# Replacements in a nanobody modelled against RsfS

The nanobody covered a surface of ribosomal silencing factor RsfS, from Chloroflexota, where strands met neighbouring helices and loops. Aromatic and aliphatic side chains lay there alongside several acidic ones. Every structure and every verdict on binding below came from computation, not from experiment.

Target sequence: MLEHINNTTNNSASDAARLTLDVASEKNATDIILMDMRSVCSFTDYFVVATAESRRQMQALVDDIDDTLRKLGTKPNHIEGTTEGGWILLDYVDFIVHVFSPEERDNYQIERYWRNAPVIFKIQ

Starting nanobody: QVQLVESGGGLVQPGRSLRLSCAASGYTRRILLMAWYRQAPGKQRELVASIYGKSLIDYADSVKGRFTISRDNGKNTVYLQMNSLKPEDTAVYYCNVNGDEYWGQGTQVTVSS

Predicted starting complex, target first:
């Protein structure tokens, strides 16, 4: 009888993270994953990781994510990195978005470092 | 060639402070994760603090509120400000980069009267 009471906080952050996956997919990003970080770190609940094939696509994706989430009342705590560096991080506190170039995705191999974090969704 | 050089350790009395630093060289790109570990005699190496990206930080419960990790974005250098030191903080302190299995020689911290 009380099964659905526990979902409020996780549903909100999870919903925003899932929306971000959809935005990345619509912008033709590749290797898109959602990771559950709650068992492996204290600073966030989810990672969204995506690969953008060019600097222009990377910037367009970041702008579209920012615009989409702002319309829903969600602003980043901070953004770091550059398209020239092939990596951009958007910190929404309850979830973190990583956009990589293909070269830097392969260089950092963020999934291997965080291998104990469950992968919730994956979009090719 | 990748090198990690820890410094700033020493012998101090309880309640005092030390600031550790670690320079990571041989990397051509920004390092995503930098961390401090420590190992006391007869114990396993344990995580003390980590910093992911610019400001996403974890601390071991035993050091929260006393230790502060920070990094210099331009130099691949990580710092550990250690305040209110206790005898149980006595250990060799090591920095680590991206969770690699490469370790430097560490820097000894000894807290005793």
């Amino acid at each position: 009888m009380l099964e659905h009471i526990n979902n409020t906080t996780n549903n909100s952050a999870s919903d925003a993270a899932r929306l971000t996956l959809d935005v990345a997919s619509e912008k033709n990003a590749t290797d898109i994953i959602l990771m559950d970080m709650r068992s492996v770190c204290s600073f966030t609940d989810y990672f969204v990781v995506a690969t953008a094939e060019s600097r222009r696509q990377m910037q367009a994706l970041v702008d579209d994510i920012d615009d989409t989430l702002r319309k829903l009342g969600t602003k980043p705590n901070h953004i770091e990195g550059t398209t020239e560096g092939g990596w951009i991080l958007l910190d929404y506190v309850d979830f973190i978005v990583h956009v990589f170039s293909p070269e830097e995705r392969d260089n950092y191999q963020i999934e291997r470092y965080w291998r104990n974090a469950p992968v919730i969704f994956k979009i090719q | 060639q990748v090198q990690l050089v820890e410094s700033g350790g020493g012998l101090v009395q309880p309640g005092r402070s030390l600031r550790l630093s670690c320079a990571a060289s041989g990397y051509t790109r920004r390092i995503l994760l930098m961390a401090w570990y420590r190992q006391a005699p007869g114990k396993q190496r344990e995580l003390v603090a980590s910093i992911y990206g610019k400001s996403l930080i974890d601390y071991a419960d035993s050091v929260k509120g006393r230790f502060t990790i920070s990094r210099d974005n331009g130099k691949n250098t990580v710092y550990l400000q250690m305040n209110s030191l206790k005898p149980e903080d006595t250990a060799v302190y090591y920095c680590n980069v991206n969770g690699d299995e490469y370790w430097g020689q560490g820097t000894q911290v000894t807290v005793s009267s």

Residues are numbered sequentially along each chain, not by an antibody scheme. At the start, the binder's CDR1 (R29, R30, L32 and L33) met target E80, W87, E104, N107, Y108 and Y113. Its CDR2 (Y52, K54, L56 and D58) met target S42, F43, F47, E80, I96, H98 and W114. All replacements were made in the binder, each round starting from the working design, the best so far.

## Round 1: L32P and G53Y

L32P in CDR1 and G53Y in CDR2 gave a predicted loss. P32 kept target W87 and Y108 and added Y113, while Y53 lay against E80, W87 and L89. However, binder R29 lost its salt bridge to E104, and R30 its backbone hydrogen bond to Y108, which may have outweighed the new packing. The starting sequence remained the working design.

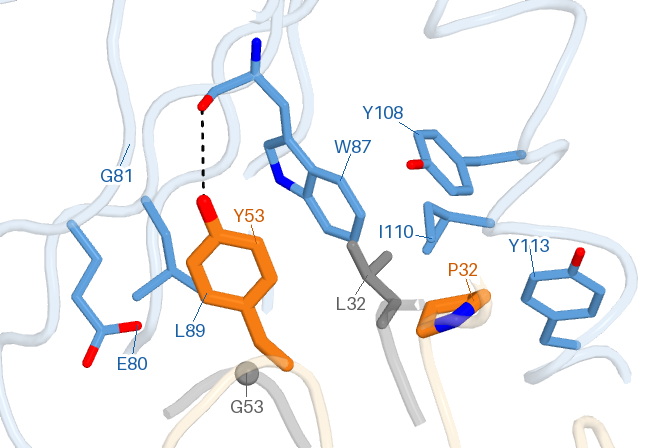
L32P and G53Y near target E80, W87, L89 and Y108, with old side chains gray, new ones orange and target residues blue. Only one of the repeated predictions is pictured each time, with dashes for its possible hydrogen bonds; the text follows the consensus of the predictions, so the two can differ.

## Round 2: I57T and G99K

I57T in CDR2 with G99K in CDR3 scored above the start and became the working design. Like the isoleucine, T57 only grazed target S42 and F43. K99 laid a side chain against target Y113, which glycine had scarcely reached, and binder N98 gained packing and a hydrogen bond there. Binder L33 shifted from Y113 to W114. Fuller coverage of Y113 seemed the likelier explanation, though neither replacement was tested alone.

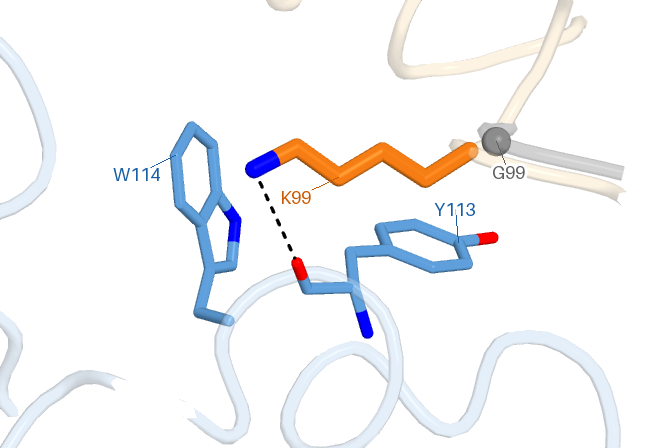
G99K beside target Y113 and W114.

## Round 3: R29F and L33I

The CDR1 pair R29F and L33I was predicted to be severely damaging and was dropped. F29 rested against target N107 and Y108 but could not reproduce the arginine's salt bridge to E104. I33 met Y113 in place of W114. Losing the charge pair was a plausible cost.

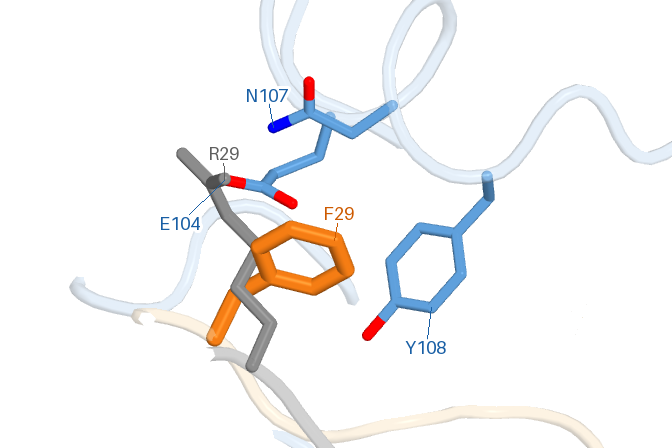
R29F near target E104, N107 and Y108.

## Round 4: R29T and G53D

With R29T and G53D, the variant scored far below the working design. T29 touched target N107 and left E104 without its salt bridge. D53 reached L89 but brought a negative charge close to target E80, and binder K54 lost its backbone hydrogen bond to that glutamate. Both replacements appeared ill-suited to their acidic neighbours, and neither was kept.

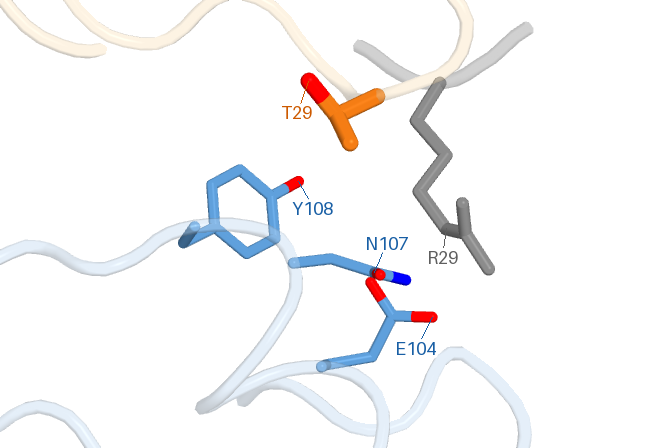
R29T with target E104, N107 and Y108.

## Round 5: S55G and N98D

S55G in CDR2 and N98D in CDR3 brought a large predicted loss and were discarded. G55 gave up a faint contact with target H78, and binder K54 stopped packing against E80, while D98 preserved the asparagine's interactions with Y113. These small differences did not explain the size of the loss. Added loop flexibility or the new charge might have mattered.

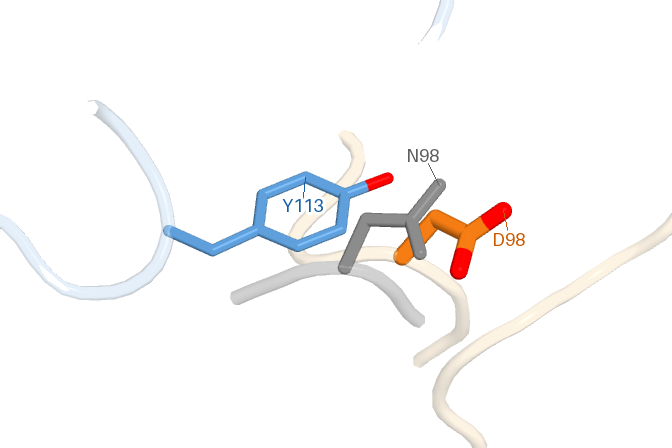
N98D next to target Y113.

## Round 6: Y52W and K99M

The variant carrying Y52W and K99M was far inferior by the score, so the working design stood. Y52 had sat among target F43, F47, H98 and W114, hydrogen-bonding to H98. W52 instead met F43, W87, I110 and Y113, and the nanobody shifted on the target. M99 stayed against Y113, but binder N98 lost its hydrogen bond there. The indole may have been too bulky for the original arrangement.

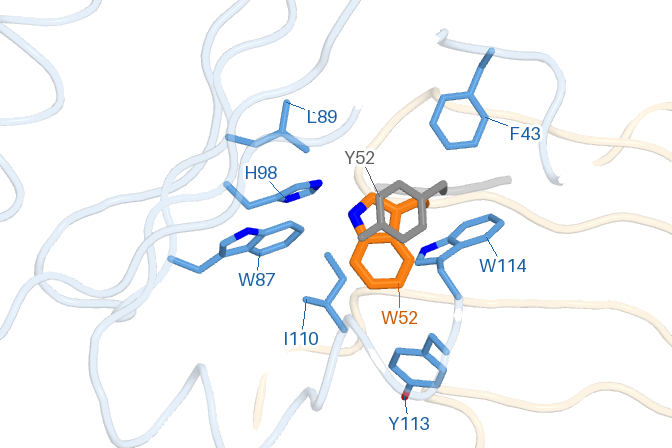
Y52W among target F43, W87, H98, I110, Y113 and W114.

## Round 7: Y52F and D58E

Y52F and D58E, both in CDR2, produced a predicted gain and were carried forward. Lacking the hydroxyl, F52 lost the hydrogen bond to target H98. It also left F47, but retained packing with F43, H98 and W114 and added L89 and Y113. E58 met target C41, where D58 had hydrogen-bonded to S42. Binder L32 picked up F100, and L33 returned from W114 to Y113. A plain phenyl ring probably suited this largely hydrophobic patch, although its share of the gain was not isolated.

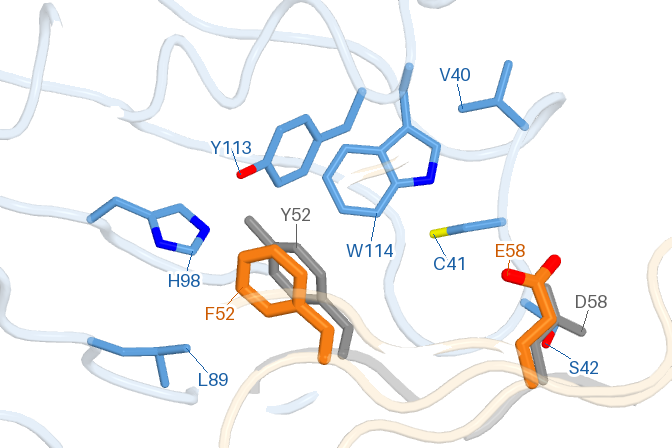
Y52F and D58E with target C41, S42, L89, H98, Y113 and W114.

## Round 8: F52V and G53Y

F52V together with G53Y scored far below the working design and was rejected. The complex could not be modelled reliably, leaving no new contacts to interpret. Valine was presumably too small to replace a ring spanning target F43, L89, H98, Y113 and W114, and tyrosine added bulk where glycine had just brushed E80 and W87.

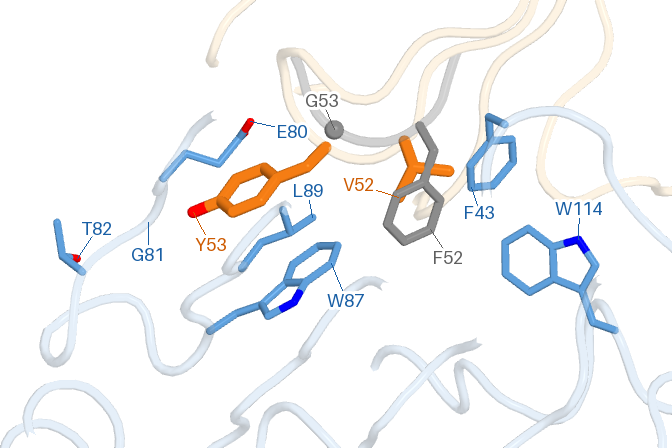
F52V and G53Y, drawn with target F43, E80, W87, L89 and W114.

## Round 9: G53L and S55G

A large predicted loss followed G53L and S55G, and neither was retained. Again, the nanobody's placement was uncertain. G53 had only skimmed target E80 and W87, and S55 target H78, so lost contacts offered little explanation. Removing one glycine and introducing another may have changed the shape of CDR2.

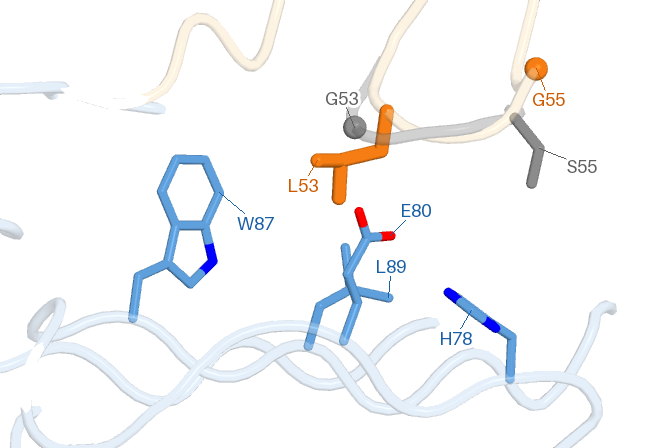
G53L and S55G, drawn with target H78, E80, W87 and L89.

## Round 10: R29Y and L56F

R29Y and L56F were predicted to be highly damaging and were set aside. In the working design, R29 by now formed salt bridges with both target E103 and E104, whereas Y29 merely leaned on Y108. F56 kept the leucine's partners, F43 and I96, and added H78, L89 and D91, but binder K54 lost its backbone hydrogen bond to E80. Broader packing apparently did not make up for the missing polar interactions.

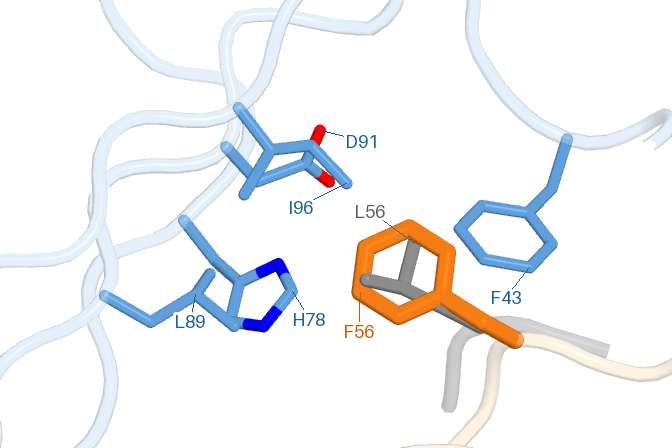
L56F among target F43, H78, L89, D91 and I96.

## Round 11: R29K and F52W

Combining R29K with F52W gave a variant inferior by the score, which was not kept. Although still positive, K29 lay against target G85 and bridged to neither E103 nor E104. W52 exchanged L89 and H98 for I110, and binder N98 lost its hold on Y113. Arginine's reach and forked guanidinium group may have mattered beyond charge, though the tryptophan could also account for the loss.

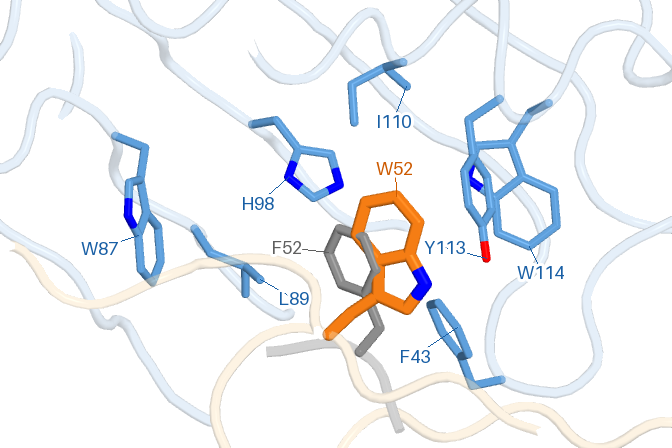
F52W amid target F43, L89, H98, I110, Y113 and W114.

## Round 12: L32M and F52Y

L32M and F52Y were predicted to be tolerated, scoring about level with the working design, which stayed unchanged. M32 kept target W87 and Y108 and traded F100 for Y113. Y52 recovered F47 and its hydrogen bond to H98. Binder R30 switched its salt bridge from E80 to E104, as R29 lost its own to E104. These exchanges seemed to balance out.

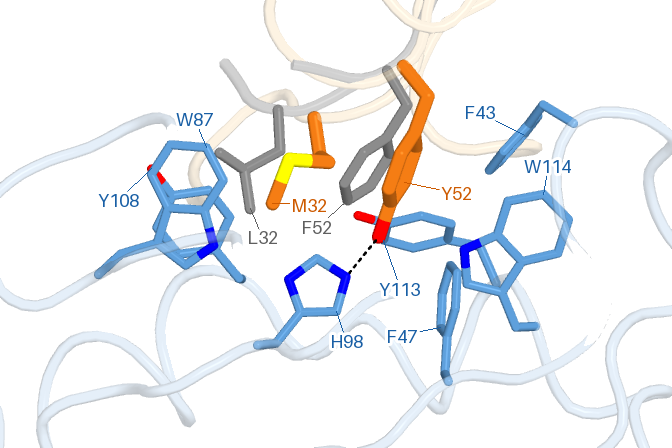
F52Y and L32M near target F43, F47, W87, H98, Y108 and Y113.

## Round 13: R30Y and L32I

R30Y and L32I in CDR1 led to a large predicted loss and were dropped. No dependable model of the complex emerged. R30 had paired with target E80, rested on W87 and made a backbone hydrogen bond to Y108, while L32 had fitted against W87, F100 and Y108. Tyrosine could not supply the charge, and β-branched isoleucine may have fitted less well among those rings.

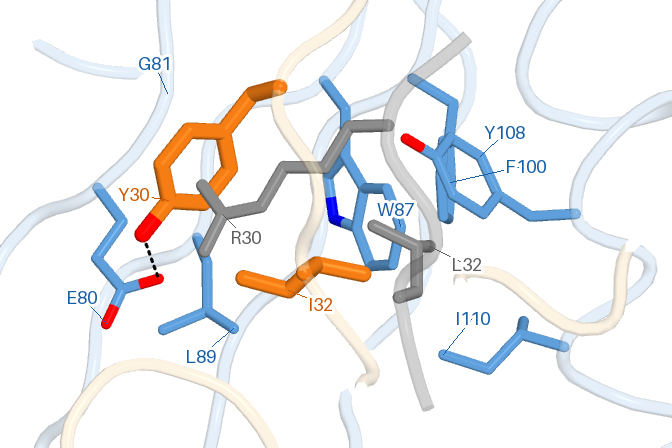
L32I and R30Y, drawn with target E80, W87, F100 and Y108.

## Round 14: R29Q and L56Y

The pair R29Q and L56Y scored far below the working design and went no further. Neutral Q29 hardly reached target N107, and the salt bridges to E103 and E104 disappeared, as did that between binder R30 and E80. Y56 retained F43 and I96, adding L89 and a hydrogen bond to D91. The lost charge pairs probably counted for more than these additions.

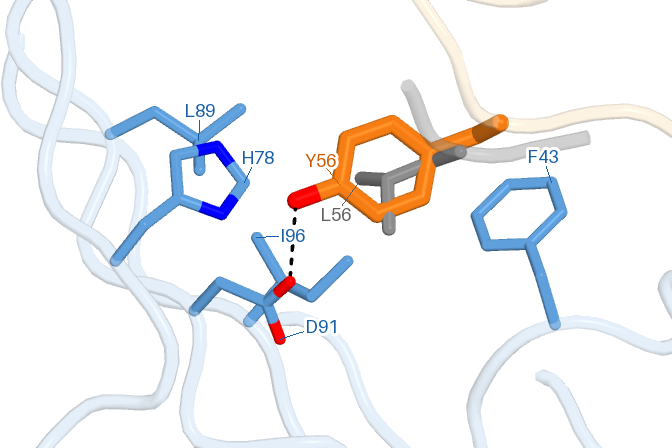
L56Y beside target F43, L89, D91 and I96.

## Round 15: K54L and S55T

K54L and S55T in CDR2 were predicted to be advantageous, and both entered the working design. L54 preserved the backbone hydrogen bond to target E80 and also packed against it. T55 settled on H78, which serine had only grazed, while binder F52 lost contact with F43. The lysine had formed no salt bridge, so giving up its charge for closer packing may have cost little.

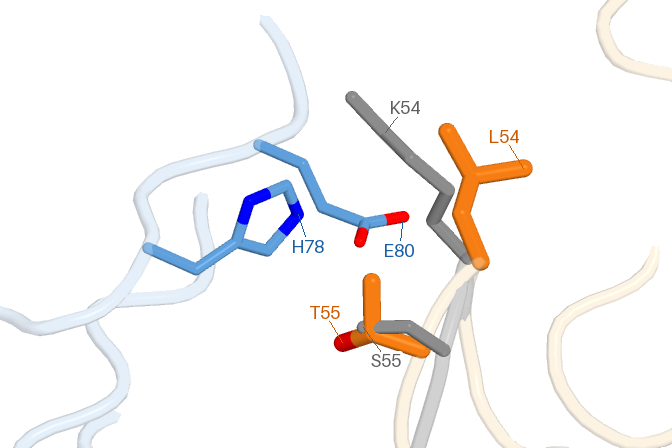
K54L and S55T against target H78 and E80.

## Round 16: T55H and N98M

T55H with N98M yielded a predicted loss, leaving the working design intact. H55 remained on target H78 and gained a hydrogen bond to D91. M98 still lay against Y113 but lacked the asparagine's hydrogen bond. That bond may have contributed, although keeping it had not been enough for the N98D variant.

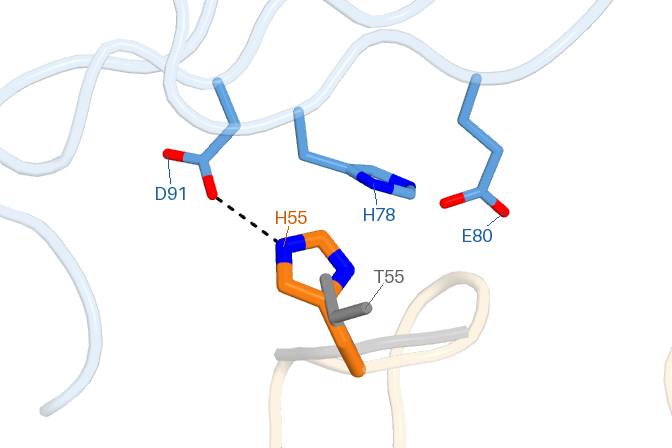
T55H near target H78, E80 and D91.

## Round 17: F52T and T57Q

F52T and T57Q made the design far inferior by the score and were rejected. Where F52 had packed against target L89, H98, Y113 and W114, T52 only brushed F43 and W114. Q57 stayed peripheral. Binder R29 lost its salt bridge to E103, and E58 lost a hydrogen bond it had by then formed with S42. The space left by the ring was the likeliest cause.

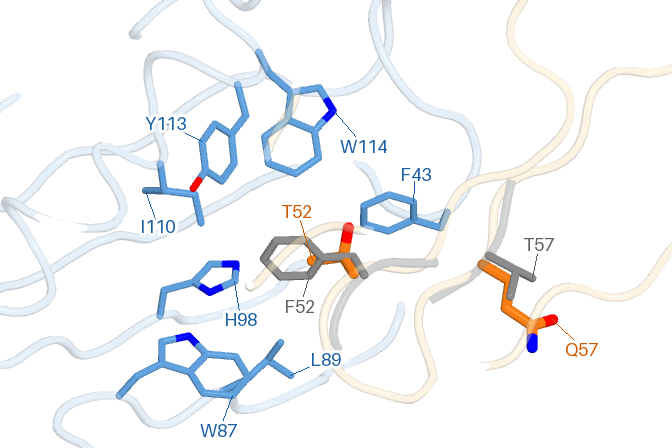
F52T and T57Q with target F43, L89, H98, Y113 and W114.

## The final design

The best design came from round 15. It carried Y52F, K54L, S55T, I57T, D58E and G99K, scored far above the start, and had a confidently predicted interface.

Final nanobody: QVQLVESGGGLVQPGRSLRLSCAASGYTRRILLMAWYRQAPGKQRELVASIFGLTLTEYADSVKGRFTISRDNGKNTVYLQMNSLKPEDTAVYYCNVNKDEYWGQGTQVTVSS

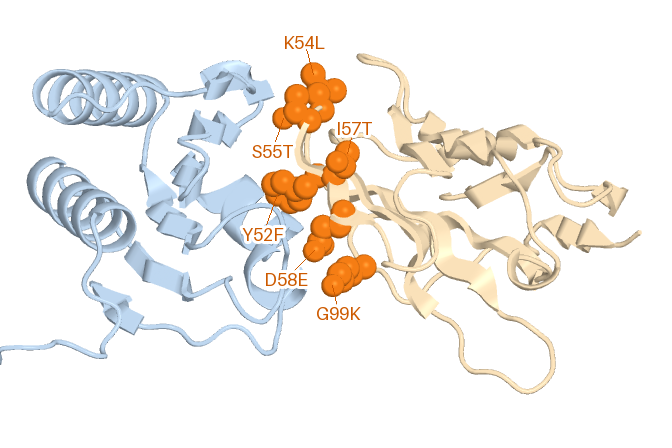
The whole final complex, with the target pale blue, the binder pale orange and side chains that differ from the start as orange spheres.

## What the predictions favored

Because replacements came in pairs, preferences at single positions remain inferences. In CDR1, the predictions favored arginines facing acids: binder R29 at target E103 and E104, and R30 at E80. Beside them, L32 suited target W87, F100 and Y108, with methionine tolerated in one pairing, and L33 rested on Y113.

In CDR2, they favored a single aromatic ring, phenylalanine or tyrosine, at position 52 against target H98 and W114, followed by glycine at 53. Moderately sized side chains completed the patch: L54 on target E80, T55 on H78, L56 on F43 and I96, and E58 hydrogen-bonded to S42. In CDR3, N98 and K99 each supplied packing and a hydrogen bond at target Y113, the lysine bonding to its backbone.

The predictions argued against replacing either arginine, even with lysine at 29. They also disfavored variants with tryptophan or a small residue at 52, a side chain at 53, glycine at 55, an aromatic at 56, or aspartate or methionine at 98. Extra contacts brought no predicted gain when the existing salt bridges were lost along the way.